# Substitutions in a minibinder against a YlbF family regulator

The target was a YlbF family regulator from a Lachnospiraceae bacterium.

Target sequence: MEQTLDRAVEVLIEQLLLTTEYTTYLKMKEKIEDDEECLNKIRRFRQLSDELQNLTDEQRIREAARIEAECDALCDDPRVLDFMQSEIDFVRLYQGIIGRIITEIDIED

Starting binder sequence: MSLKEKVKANLKQADDLVKNFEEYVKEVKETSDDKEERELIHKARINYPLALYPNMYKFAKIL

Predicted starting complex, target first:
């Protein structure tokens, strides 16, 4: 049983590593891995996205448009946009698998 | 909400956002000239990370 389950996990991982989503993500990551200007823009986007999620309703009225405009400007850089789209697409695939496990097994209720 | 319900809602939201993006791109390609197509698709692509990144982080926080 445990050996069979381990093999199923190994096959799943092997298939994940072969997906277009993963291989595209690796390609984009390699393109930017030594590009500090691009990496700084990505770090800035992540910081701003996190800030947007933590704003109070009153702060959102005052700050959201400015922050969203800065995020848009960062993504106007094709290096940033291509990487972030590839990252999101791969993470969606990964999270979909986890979500299927959680929703079909009823781990918590 | 239960964990199962939170996860299902989160995944449905992501799927809806991606589906809306894909349908929009298809509509633009069917109805717009080449110049308008490039501009509209570019704007949609720029908004994709802004829309999807919060959903991605929320999923991780649910767990």
């Amino acid at each position: 049983m445990e050996q069979t389950l381990d093999r199923a996990v190994e096959v799943l991982i092997e298939q994940l590593l072969l997906t277009t989503e993963y291989t595209t993500y690796l390609k984009m990551k390699e393109k930017i891995e030594d590009d500090e200007e691009c990496l700084n823009k990505i770090r800035r986007f992540r910081q701003l996205s996190d800030e947007l999620q933590n704003l109070t309703d009153e702060q959102r009225i005052r700050e959201a448009a400015r922050i969203e405009a800065e995020c848009d400007a960062l993504c106007d850089d094709p290096r940033v946009l291509d990487f972030m789209q590839s990252e999101i697409d791969f993470v969606r695939l990964y999270q979909g698998i986890i979500g299927r496990i959680i929703t079909e097994i009823d781990i918590e209720d | 909400m239960s964990l199962k319900e939170k996860v299902k809602a989160n995944l449905k939201q992501a799927d809806d956002l991606v589906k809306n993006f894909e349908e929009y791109v298809k509509e633009v390609k069917e109805t717009s000239d080449d110049k308008e197509e490039r501009e509209l698709i570019h704007k949609a692509r720029i908004n994709y990370p802004l829309a999807l990144y919060p959903n991605m982080y929320k999923f991780a926080k649910i767990l």

All structures and binding outcomes here are predictions drawn from modeled interfaces, not measurements.

## Val18 to Thr, Pro49 to Leu, Tyr53 to Arg

Predicted binding was essentially unchanged, and the starting design remained the parent sequence. In the binder's first helix, Thr18 added a hydrogen bond to target Arg92. In the second, Leu49 kept most of proline's hydrophobic contacts. Arg53, however, gave up tyrosine's packing against target Phe45, Met84 and Ile88 and brought positive charge close to target Arg46. Gains and losses may have canceled.

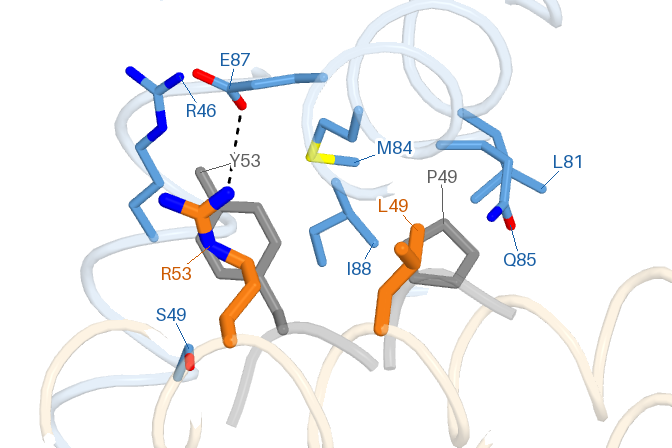
Pro49 to Leu and Tyr53 to Arg near target Arg46, Met84 and Ile88, with old side chains gray, new ones orange and target residues blue. Only one of the repeated predictions is pictured each time, with dashes for its possible hydrogen bonds; some don't hold up in repeat predictions, and the text doesn't count them.

## Asp15 to Gln, Arg45 to Asn, Tyr53 to Phe

This candidate was predicted to bind far worse and could not be placed reliably on the target. In the parent sequence, binder Asp15 and Arg45 formed salt bridges with target Arg92 and Asp82, and Tyr53 hydrogen-bonded to target Arg46. Removing both charges and the hydroxyl plausibly stripped away interactions that oriented the helices.

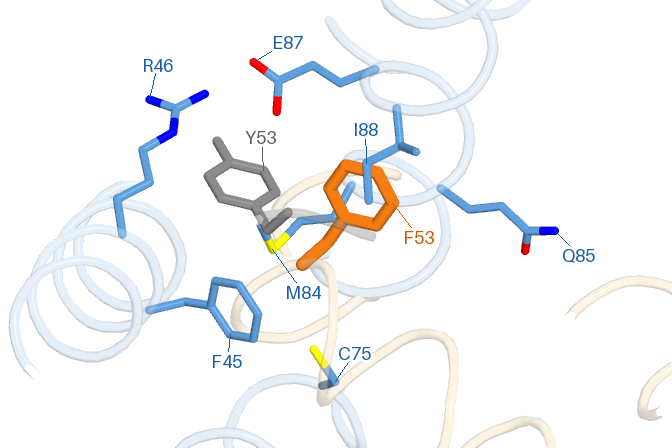
Tyr53 to Phe, overlaid on the parent's pose, near target Phe45, Arg46 and Met84.

## Lys4 to Arg, Tyr48 to Trp, Leu63 to Arg

These substitutions were predicted to be severely damaging, leaving no dependable binding geometry. Binder Lys4 had engaged target Thr103 and Asp106, while Tyr48 had hydrogen-bonded to target Asp89 through a hydroxyl that tryptophan lacks. The terminal Leu63 had only grazed target Ile98 and Ile102, nonpolar partners ill suited to arginine. No single cause could be identified.

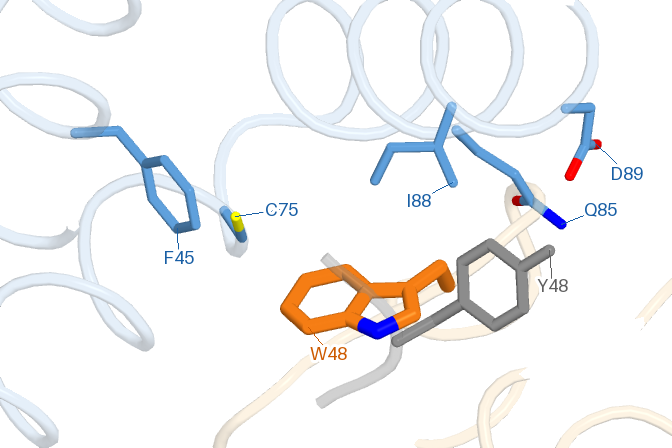
Tyr48 to Trp, overlaid on the parent's pose, near target Gln85, Ile88 and Asp89.

## Val7 to Ala, Leu11 to Met, Val18 to Leu

Predicted binding was greatly reduced, and the arrangement of the complex was uncertain. Along the binder's first helix, Val7 had rested against target Gly99 and Ile102, Leu11 against Gly99, and Val18 against Arg92. All the replacements were nonpolar, so shape may have mattered here as well as hydrophobicity.

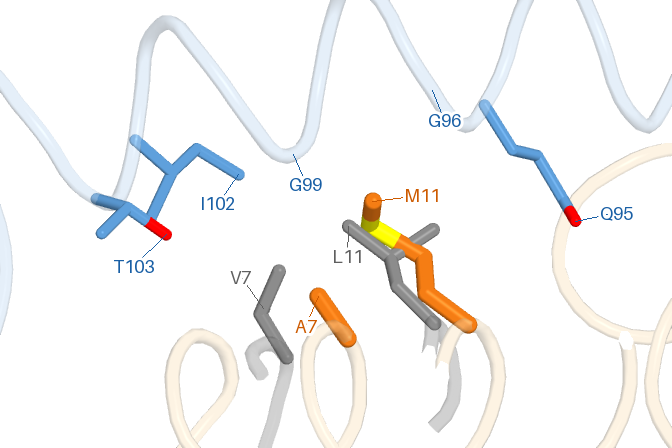
Leu11 to Met and Val7 to Ala near target Gly99, Ile102 and Thr103.

## Leu3 to Gln, Arg45 to Gln, Tyr53 to Phe

The candidate underperformed badly in silico, with no trustworthy placement. Glutamine replaced a leucine that had covered target Ile102, and at binder position 45 it could not preserve the salt bridge to target Asp82. Because Phe53 again accompanied the loss of Arg45, their effects could not be separated.

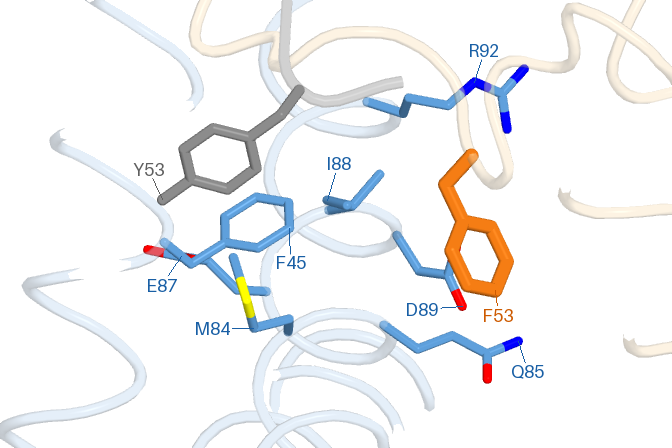
Tyr53 to Phe, overlaid on the parent's pose, near target Phe45, Met84 and Glu87.

## Lys4 to Thr, His42 to Arg, Tyr48 to Lys

This combination was predicted to diminish binding sharply and gave no credible docked structure. Threonine could not reproduce binder Lys4's salt bridge with target Asp106. Arginine and lysine might have suited target Asp76 and Asp89, the former partners of His42 and Tyr48, but added positive charge was evidently not enough.

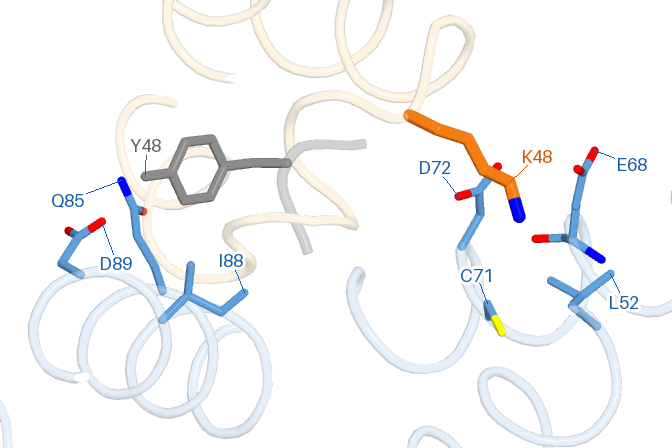
Tyr48 to Lys, overlaid on the parent's pose, near target Gln85, Ile88 and Asp89.

## Leu11 to His, Arg45 to Lys, Ile46 to Val

Predicted binding fell steeply. Binder Lys45 still touched target Leu81 but lost arginine's salt bridge to Asp82 and hydrogen bond to Gln85, suggesting that the longer guanidinium-tipped side chain mattered. Val46 retained target Asp72 and Cys75 but not Asp76. His11 gained a hydrogen bond to the backbone of target Gln95, although it put a polar ring where leucine had lain against Gly99.

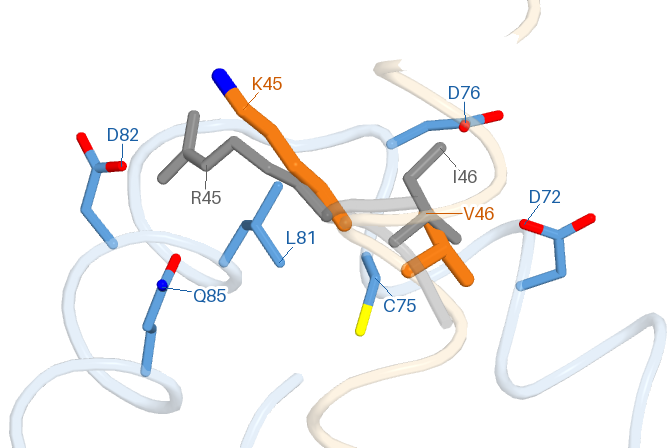
Ile46 to Val and Arg45 to Lys near target Asp72, Cys75, Asp82 and Gln85.

## Leu3 to Pro, Lys4 to Pro, Val18 to Phe

The candidate was predicted to bind much worse, and its position was unresolved. Consecutive prolines may have distorted the start of the binder's first helix, besides removing side chains that had met target Ile102, Thr103 and Asp106. Phe18 added considerable bulk where valine had met target Arg92.

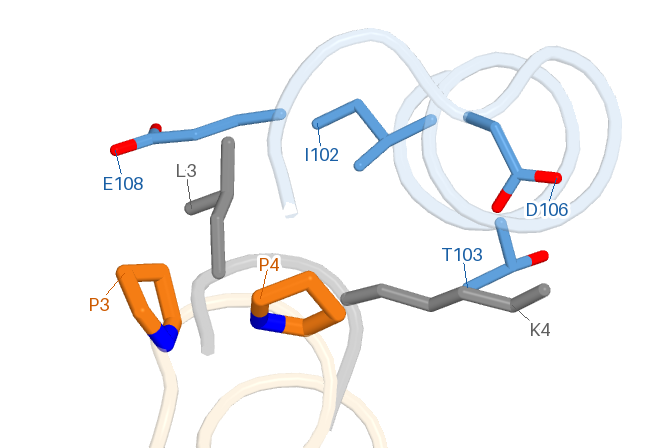
Lys4 to Pro and Leu3 to Pro, overlaid on the parent's pose, near target Ile102, Thr103 and Asp106.

## Tyr48 to Glu, Pro54 to Phe, Phe59 to Ile

A large loss of binding was predicted, without a reliable model of the complex. Glu48 introduced negative charge where tyrosine had hydrogen-bonded to target Asp89, inviting repulsion. Phe54 may have crowded target Gln53, while Ile59 removed the ring that had lain against target Gln95 and Ile98.

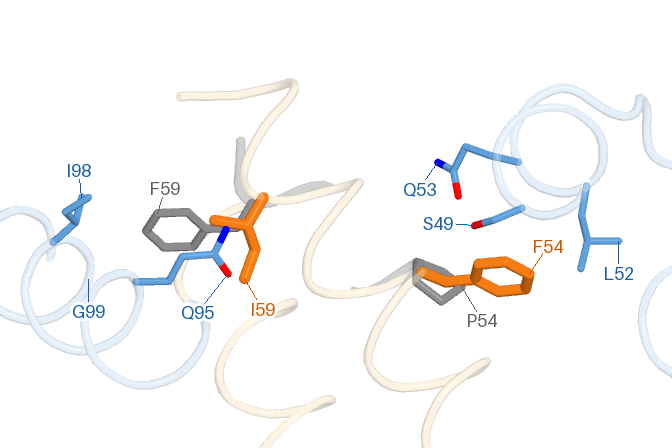
Pro54 to Phe and Phe59 to Ile near target Gln53, Gln95 and Ile98.

## Val18 to Thr, Ile46 to Val, Pro49 to Leu

These substitutions were predicted to boost binding, and the candidate became the parent sequence. Thr18 hydrogen-bonded to target Arg92. Val46 left target Asp76 and reached Phe45 and Cys71, while Leu49 lay against target Phe45, Met84, Gln85 and Ile88. Binder His42 switched its hydrogen bond from target Asp76 to Asp72, and binder Leu50 also reached Phe45.

The second helix thus appeared to settle more closely around target Phe45. Thr18 and Leu49 had brought no net gain in the first candidate, so keeping Tyr53, adding Val46, or both probably made the difference. Val46 had also appeared in a much poorer candidate, so any benefit depended on context.

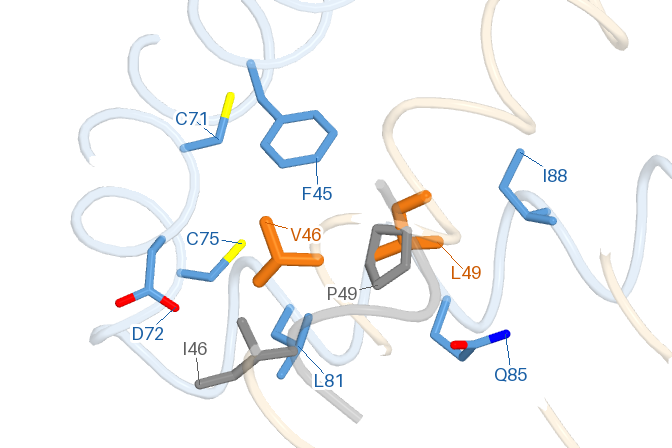
Pro49 to Leu and Ile46 to Val near target Phe45, Cys71, Cys75 and Ile88.

## Ser2 to Glu, Met56 to Val, Phe59 to Leu

Against the new parent sequence, predicted binding was much reduced. Binder Val56 kept methionine's contacts with target Ile88 and Val91 but lost the backbone hydrogen bond to Gln95, and Leu59 no longer reached target Ile98. Glu2 found no stable partner, whereas serine had brushed target Glu108. The end of the second helix may have lost its grip.

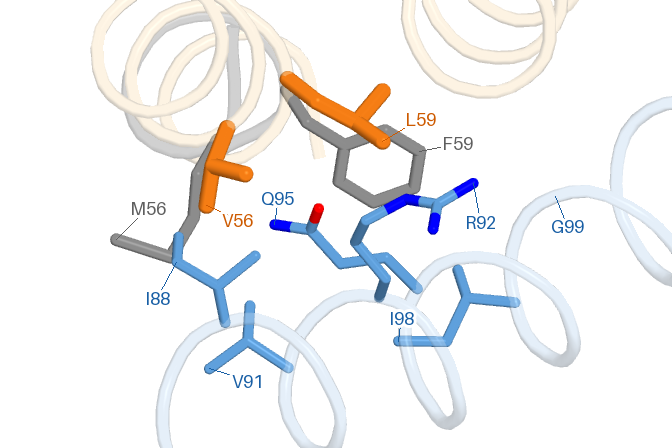
Met56 to Val and Phe59 to Leu near target Ile88, Val91, Gln95 and Ile98.

## Lys4 to Tyr, Val46 to Gly, Asn47 to Ala

This candidate strongly underperformed in silico. Tyr4 lay against target Ile102, Ile107 and Glu108 but lost lysine's hydrogen bonds to Thr103 and Glu108. Gly46 surrendered nearly all of valine's packing around target Phe45 and Cys75, and glycine also tends to destabilize helices. Ala47 removed only a marginal contact with target Glu68.

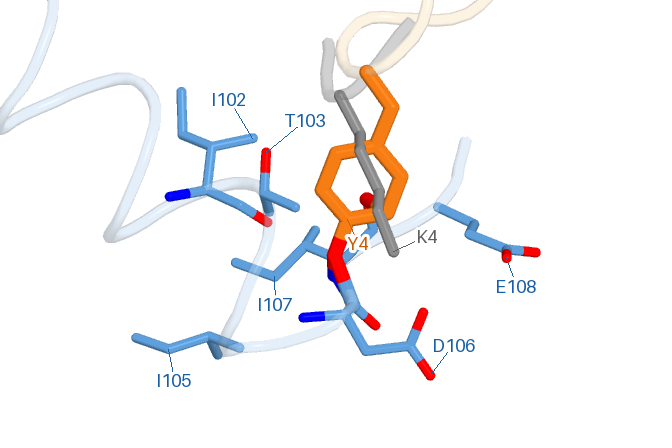
Lys4 to Tyr near target Ile102, Thr103, Ile107 and Glu108.

## Arg45 to Lys, Tyr57 to Leu, Leu63 to His

The set was predicted to be damaging. Binder Lys45 again kept target Leu81 but missed the hydrogen bond to Gln85, and Leu57 lost tyrosine's hydrogen bond to target Arg46. His63, like leucine, hardly engaged the target. The missing polar interactions offered the likeliest explanation.

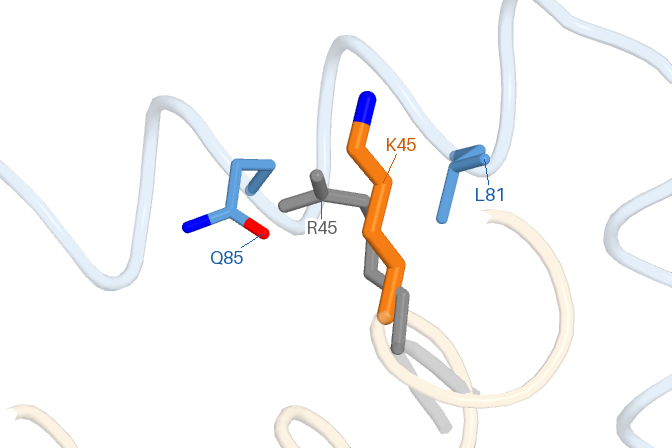
Arg45 to Lys near target Leu81 and Gln85.

## Leu49 to Lys, Leu50 to Arg, Pro54 to Ala

Binding was predicted to be far weaker. Lys49 gained a hydrogen bond to target Gln85 but left Phe45 and Met84, and Arg50 formed a salt bridge with target Glu68 but left Cys71. Ala54 preserved the contact with target Gln53. The new polar interactions probably could not offset the cost of placing charges on a hydrophobic patch.

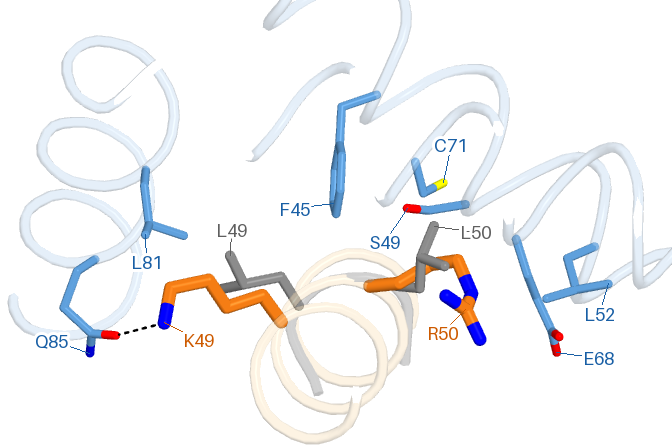
Leu50 to Arg and Leu49 to Lys near target Phe45, Glu68, Cys71 and Gln85.

## Leu49 to Tyr, Tyr53 to Phe, Phe59 to Trp

These aromatic substitutions were predicted to diminish binding greatly. Tyr49 and Trp59 kept the earlier packing and added hydrogen bonds to target Gln85 and Gln95, respectively. Phe53, however, lost contact with target Arg46 and the hydrogen bond that tyrosine made to Glu87 in this parent sequence. Binder Val46 also left target Phe45. Crowding was possible, but the contacts did not fully explain so large a decline.

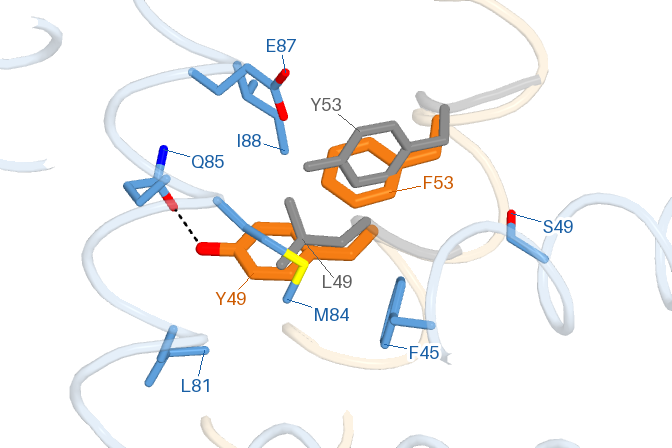
Leu49 to Tyr and Tyr53 to Phe near target Phe45, Met84, Gln85 and Glu87.

## Leu3 to Lys, Leu50 to Phe, Phe59 to Tyr

The candidate was predicted to bind considerably worse. Phe50 reached further, to target Leu48, Leu52 and Ile67, but binder Val46 lost target Phe45 and Asp72, and binder His42 lost its hydrogen bond to Asp72. The larger ring may have displaced its own helix. Meanwhile, Lys3 lost leucine's contacts with target Ile102 and Glu108, and Tyr59 slipped off target Ile98.

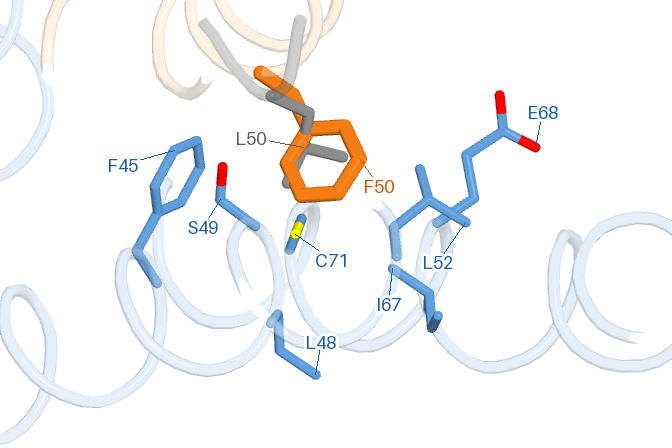
Leu50 to Phe near target Phe45, Leu48, Leu52 and Ile67.

## Leu3 to Arg, Val7 to Ile, Met56 to Ala

Predicted binding was improved, and these substitutions were carried forward. Arg3 exchanged leucine's contacts with target Ile102 and Glu108 for a backbone hydrogen bond to Asp109, on an acidic tail that might favor a nearby positive charge. Ile7 left target Ile102 and only skimmed Gly99 and Thr103. Ala56 gave up packing against target Ile88 and Val91 but, unlike the earlier valine, retained the backbone hydrogen bond to Gln95. With less packing at these positions, the contacts did not readily explain the gain.

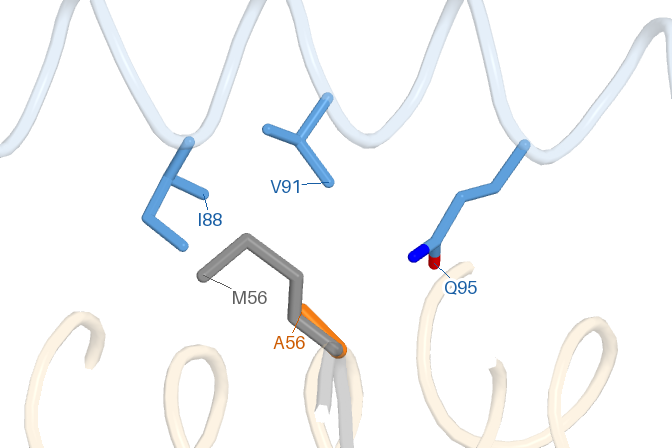
Met56 to Ala near target Ile88, Val91 and Gln95.

## The resulting design

This last candidate was the best overall, with a confidently modeled interface and far better predicted binding than the starting design. It carried Arg3, Ile7, Thr18, Val46, Leu49 and Ala56.

Final binder sequence: MSRKEKIKANLKQADDLTKNFEEYVKEVKETSDDKEERELIHKARVNYLLALYPNAYKFAKIL

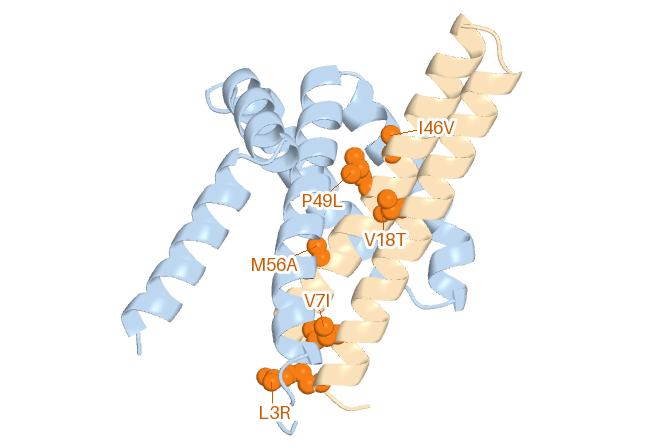
The whole final complex, with the target pale blue, the binder pale orange and side chains that differ from the start as orange spheres.

## What this target wants from a binder

Because substitutions were always made in groups, preferences at single positions remain inferences. The predictions favored a hydrophobic center, with binder Val46, Leu49 and Leu50 fitted around target Phe45, Cys71, Cys75, Met84 and Ile88. Beside them, Tyr53 supplied both a ring for packing and a hydroxyl for target Glu87. Further along, Phe59 covered target Gln95 and Ile98, and a small alanine sufficed at binder position 56, where the backbone bonded to Gln95.

Around this center, the predictions favored specific polar pairs: binder Arg45 with target Asp82 and Gln85, binder Asp15 and Thr18 with target Arg92, and binder Lys4 with target Thr103 and Asp106. Binder Leu11 provided nonpolar cover for target Gly99.

The predictions argued against charges or large rings at binder positions 49 and 50, glycine at 46 and prolines at the start of the first helix. Every candidate that replaced Lys4, Leu11, Arg45, Tyr48 or Phe59, or that carried Phe53, was predicted to bind worse, even when the chemistry seemed conservative.